# Substitutions in an antibody Fv against a bacterial nucleotidyltransferase domain-containing protein

Target (residues unprefixed): MATGKDKQLIYKELKQYISLLRDKHIPVLEAYLFGSYATGSADEWSDIDLAIVTDKFVGDGFDFRFLLTKLARTIDSDIEPHPYLLSEFNESNPIAGEILRSGERVA

Starting Fv (heavy chain H:, light chain L:, each numbered sequentially): VH: DVQLQESGPGLVKPSQSLSLTCSVTGYSITSLYDWSWIRQFPGNKLEWMGYIEFHGSTAFNPSLKSRFSITRDTSKNQFFLKLNSVTTEDTATYYCTRSIYLRRIIGFWGQGTSVTVSS VL: DIQLTQTTSSLSASLGDRVTISCRASQDVEYQLNWYQQKPDGTVKLLIYYIYLLQSGVPSRFTASGSGRDYSLAISNLEQEDIATYFCQQNEEQPYTFGGGTKLEIK

All structures and effects on binding described here come from computation rather than experiment.

## H:L32T + H:Y101F + L:Y50F

This design is a poorer predicted binder than the starting Fv. In CDR-H1, H:L32 lies against E91, L100 and R101, whereas threonine reaches only E91. Both phenylalanines preserve the tyrosines' packing, but L:F50 lacks the hydroxyl that hydrogen-bonds to E30. Either loss could contribute.

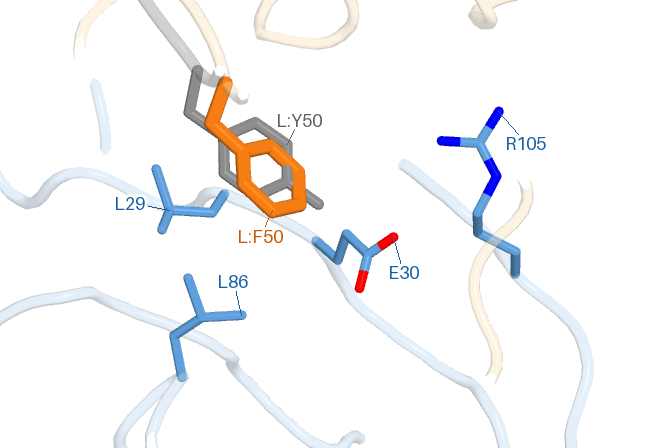
L:Y50F beside L29, E30 and L86, with the old side chain gray, the new one orange and target residues blue. The close-ups each come from a single predicted structure, whose polar contacts are dashed; the discussion ignores those that don't recur across predictions.

## H:R103Y

Predicted binding is sharply reduced. In CDR-H3, H:R103 rests against the target's strand residue R105. The tyrosine variant cannot be placed reliably, so a poor fit of its rigid ring is only a conjecture.

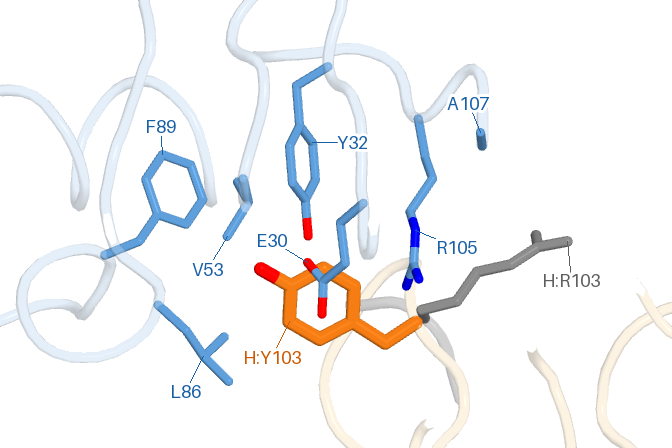
H:R103Y overlaid on the earlier pose, near E30, Y32 and R105.

## H:Y27G + H:L32N + H:R103E

The combination comes out far behind in the prediction, with no dependable pose. It removes the H:Y27 group that hydrogen-bonds to E91, makes H:32 polar and reverses the charge at H:103. Their separate effects are unknown.

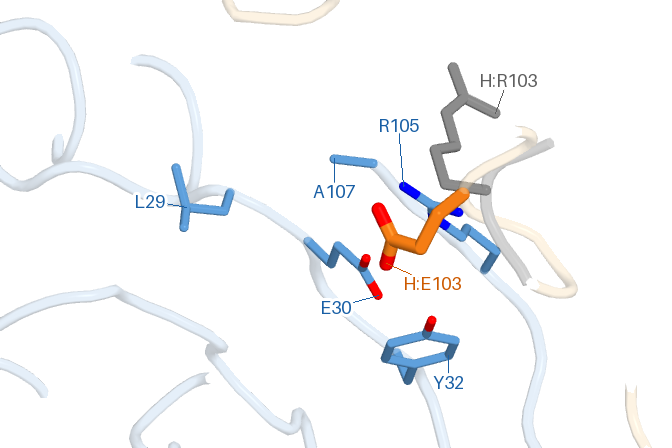
H:R103E overlaid on the earlier pose, near E30, Y32 and R105.

## H:Y27S + H:L32F + L:E30N

Predicted binding is essentially unchanged, and the starting Fv remains the current lead. Serine gives up the hydrogen bond to E91, H:F32 retains E91 and R101 but not L100, and L:N30 still meets R22. H:F54 also leaves R101. Possibly in compensation, L:Q32 gains a hydrogen bond to R105, and H:R104 no longer sits close to that like charge.

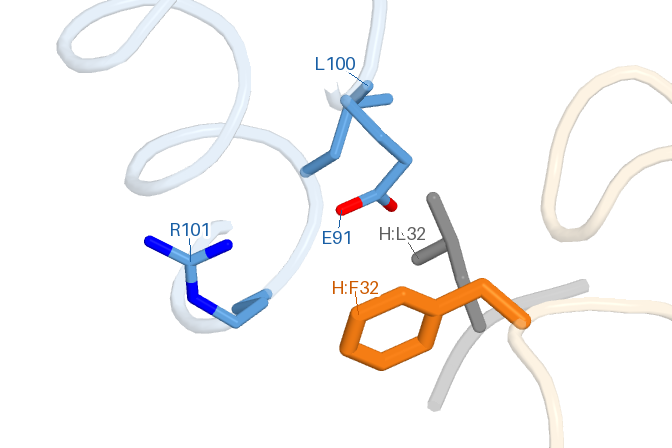
H:L32F beside E91, L100 and R101.

## H:L102P + L:Y52R + L:Q94L

Predicted binding is improved, making this design the current lead. In CDR-L2, L:R52 replaces tyrosine's hydrogen bond to D55 with a salt bridge, a plausible source of the gain. H:P102 keeps leucine's contact with L100 and may stiffen CDR-H3, although the backbone hydrogen bond to R105 disappears. Position L:94 has no persistent target contact before or after.

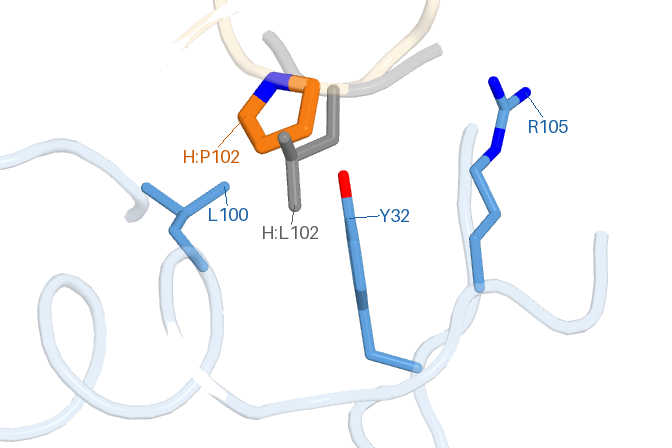
H:L102P beside Y32, L100 and R105.

## L:Y50R

This substitution is computed to be highly unfavorable, and the placement of the Fv becomes uncertain. L:Y50 lies across L29, E30 and L86 while hydrogen-bonding to E30. Arginine could in principle pair with the glutamate, but probably replaces the ring poorly against the leucines.

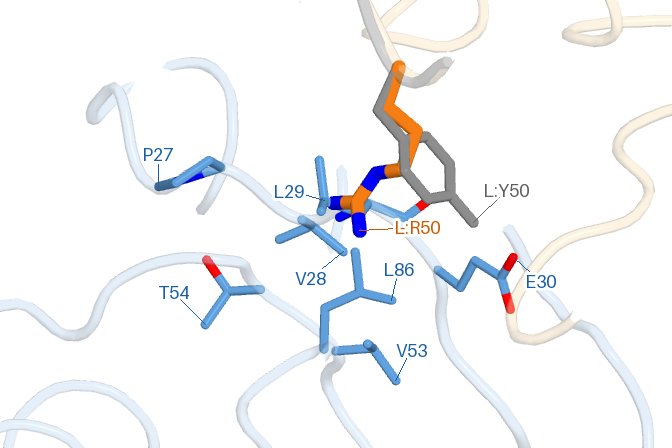
L:Y50R overlaid on the earlier pose, near L29, E30 and L86.

## L:R52L

Predicted binding is much weaker, and no reliable complex emerges. Leucine can offer D55 neither arginine's salt bridge nor the original tyrosine's hydrogen bond, suggesting that this carboxylate needs a polar partner.

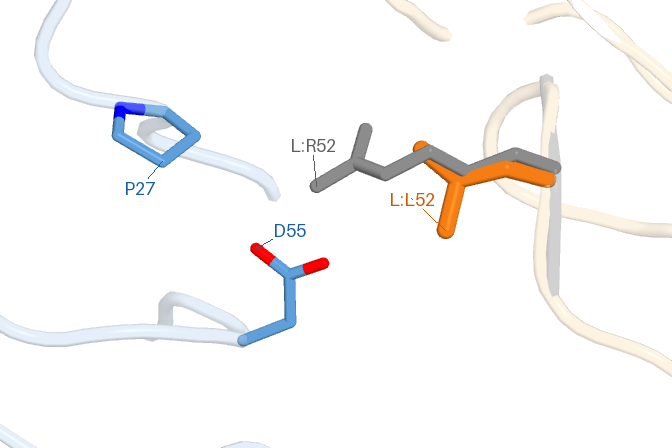
L:R52L overlaid on the earlier pose, near P27 and D55.

## H:L32V + H:F54R + H:R103H

The design falls behind the current lead in the prediction. Valine keeps leucine's partners, and H:R54 in CDR-H2 maintains the R101 contact while adding hydrogen bonds to the backbone of L100 and R101. H:R103, which now lies against E30, gives way to a histidine that only grazes E30, Y32 and R105. That looser fit, or the new positive charge beside R101, may outweigh the added bonds.

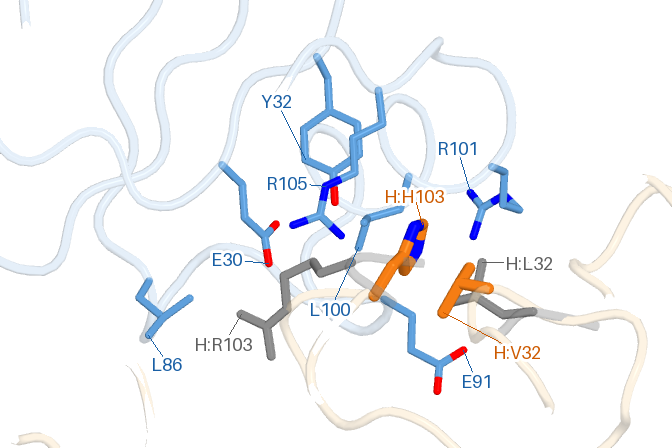
H:R103H and H:L32V with E30, Y32, E91, L100, R101 and R105.

## H:F54W + H:P102A + H:R103M

This design is a far poorer predicted binder. It enlarges the ring facing R101, removes the proline beside L100 and neutralizes the side chain against E30. Without a trustworthy pose, no single cause can be identified.

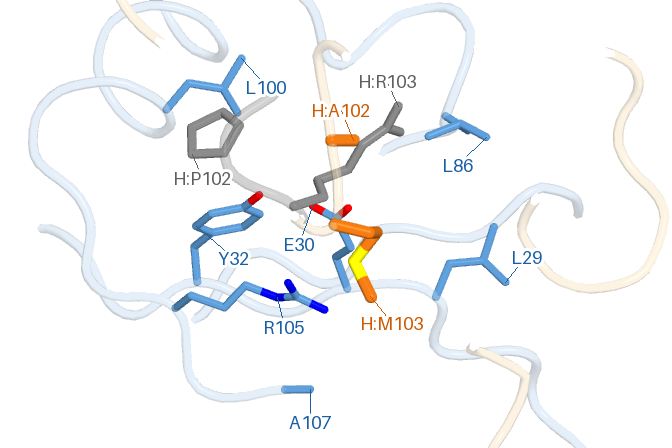
H:R103M and H:P102A overlaid on the earlier pose, near E30, L100 and R105.

## H:Y101T

Predicted binding is stronger, and the design becomes the current lead. H:Y101, which originally touched L86, lies against N90 and L100 just before this substitution; threonine keeps N90. Less contact does not itself explain a gain, but the smaller residue may let CDR-H3 settle differently: H:P102 now meets E30, L86 and F89, and H:R103 moves to L100.

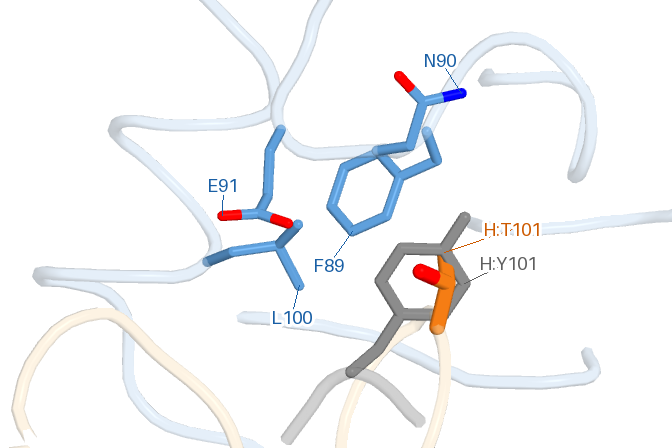
H:Y101T beside F89, N90, E91 and L100.

## H:L32G

Removing this side chain is computed to be unfavorable. Its contacts with E91, L100 and R101 vanish, and H:Y27 also loses its packing and hydrogen bond with E91. The leucine therefore appears both to cover the target and to support its neighbor in CDR-H1.

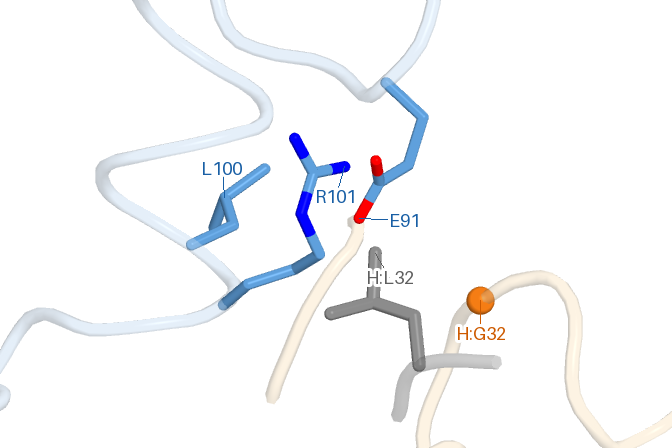
H:L32G beside E91, L100 and R101.

## L:Y50W

Predicted binding is greatly reduced. Tryptophan still covers L29, E30 and L86, but the hydrogen bond to E30 is lost, as is a salt bridge that L:E30 makes with R22 in the current lead. New H:R104 contacts with E30 and A107 do not compensate. As with phenylalanine, an aromatic ring alone seems insufficient.

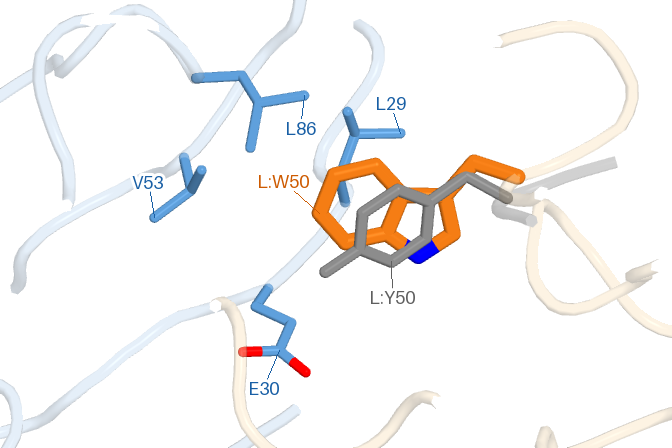
L:Y50W beside L29, E30, V53 and L86.

## H:Y33N + L:Y31I + L:Y50W

The prediction puts this design far behind, without a credible pose. H:Y33 only brushes E91, but L:Y31 in CDR-L1 spreads over R22, P27, V28 and L29, a surface isoleucine may struggle to cover. Since L:Y50W is already very unfavorable alone, little can be concluded about its companions.

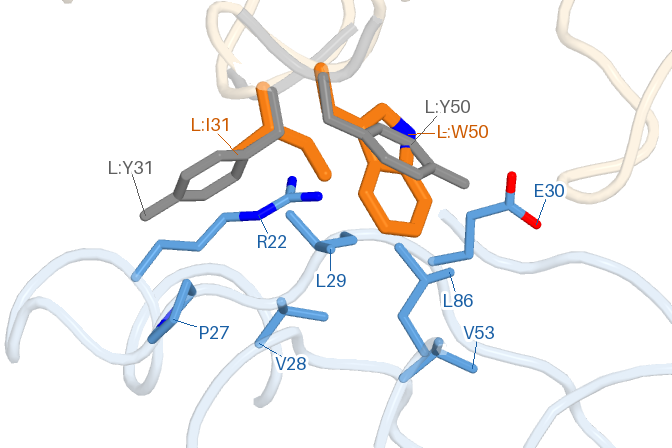
L:Y50W and L:Y31I overlaid on the earlier pose, near R22, P27, L29 and E30.

## H:R103V

Valine yields a much poorer predicted binder. The arginine contacts L100 and hydrogen-bonds to its backbone; valine instead touches Y32 and forms a backbone hydrogen bond to R105. This exchange does not obviously explain so large a loss, though a β-branched residue may constrain the loop awkwardly.

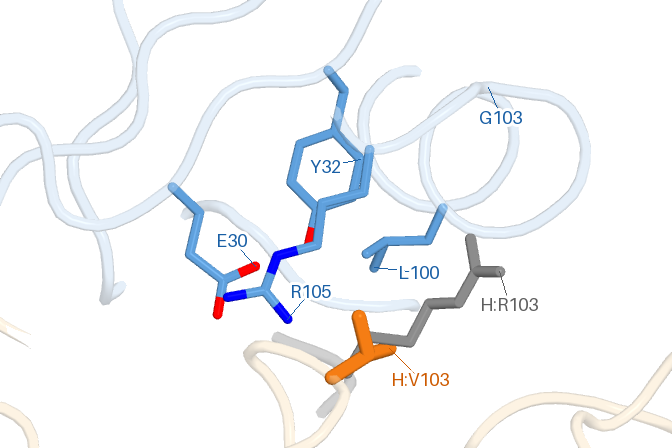
H:R103V among Y32, L100 and R105.

## H:P102R + H:R104K + L:Y50K

Predicted binding is far weaker, and the pose is unresolved. Long, charged side chains replace the proline against E30, L86 and F89 and the tyrosine against L29, E30 and L86, probably suiting these largely nonpolar surfaces poorly. H:R104K retains the positive charge beside R105.

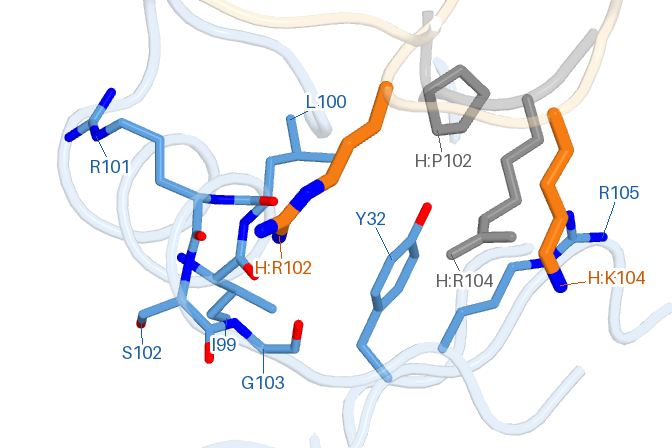
H:P102R and H:R104K overlaid on the earlier pose, near Y32, L100 and R105.

## H:D34N + H:H55S + H:R103G

This design comes out ahead in the prediction and becomes the current lead. None of the new residues touches the target consistently: H:D34 did not either, H:H55 only skimmed R101, and glycine surrenders arginine's hold on L100. However, H:P102 gains a backbone hydrogen bond to Y32, and H:R104 a salt bridge with E30. Glycine may permit a loop shape that the other replacements at H:103 do not, although its contribution is not isolated.

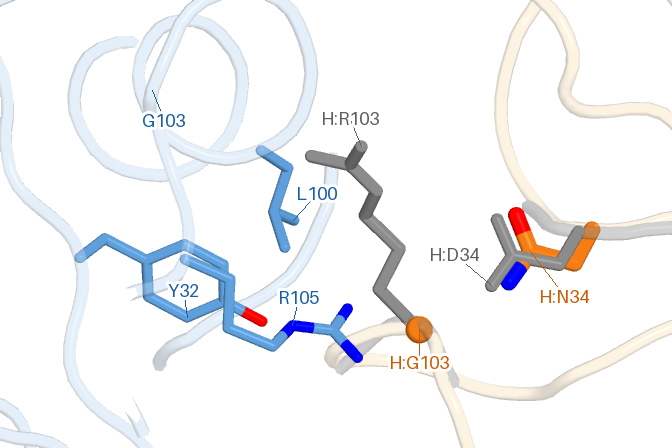
H:R103G and H:D34N with Y32, L100 and R105.

## H:Y27W + H:L32A + H:Y33K

Predicted binding is reduced. H:K33 turns tyrosine's hydrogen bond with E91 into a salt bridge, but H:W27 loses the hydrogen bond to that glutamate and scarcely reaches it. Alanine abandons L100 and R101, and the bond between H:P102 and Y32 disappears. The new charge pair apparently cannot offset these losses.

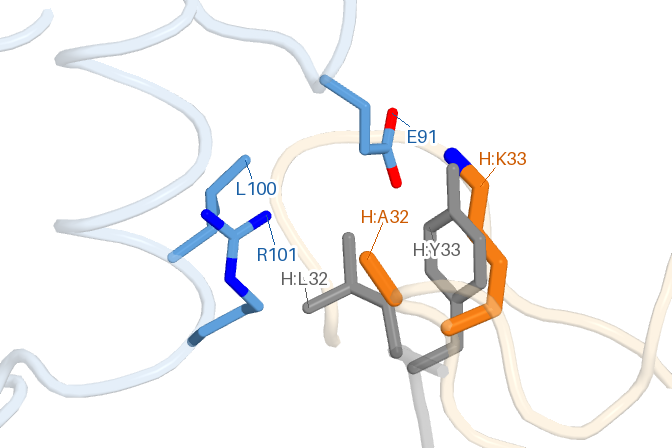
H:L32A and H:Y33K beside E91, L100 and R101.

## The final design and the target's preferences

The best design carries H:D34N + H:H55S + H:Y101T + H:L102P + H:R103G + L:Y52R + L:Q94L. Its modelled interface is confident, and it is a far better predicted binder than the starting Fv.

Final sequence: VH: DVQLQESGPGLVKPSQSLSLTCSVTGYSITSLYNWSWIRQFPGNKLEWMGYIEFSGSTAFNPSLKSRFSITRDTSKNQFFLKLNSVTTEDTATYYCTRSITPGRIIGFWGQGTSVTVSS VL: DIQLTQTTSSLSASLGDRVTISCRASQDVEYQLNWYQQKPDGTVKLLIYYIRLLQSGVPSRFTASGSGRDYSLAISNLEQEDIATYFCQQNEELPYTFGGGTKLEIK

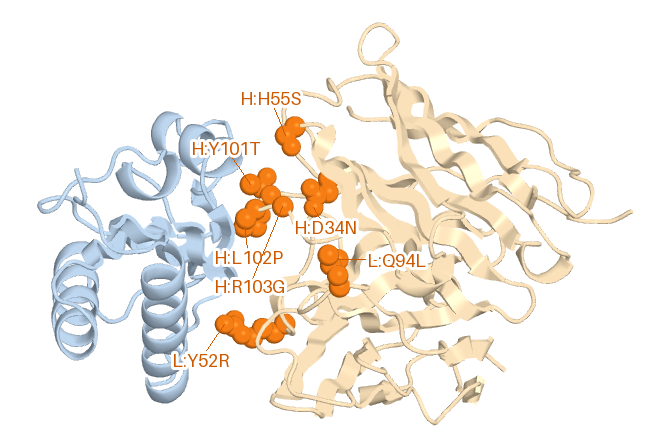
The whole final complex, with the target pale blue, the binder pale orange and side chains differing from the start as orange spheres.

On the light chain, the predictions favor tyrosine at L:50, with its ring against L29 and L86 and its hydroxyl toward E30, and a hydrogen-bond donor at L:52, with arginine facing D55 in the best design. L:Y31 covers R22 and P27 through L29, though it is never varied alone.

On the heavy chain, they favor a substantial hydrophobic residue at H:32 against E91, L100 and R101, with H:Y27 and H:Y33 bonding to E91 and H:F54 beside R101. CDR-H3 fares best with compact residues: threonine at H:101, proline at H:102 and glycine at H:103, followed by H:R104 pairing with E30. Of these, only the threonine's benefit is isolated.

The clearest changes to avoid, by prediction, are arginine or tryptophan at L:50, leucine at L:52, glycine at H:32, and tyrosine or valine at H:103.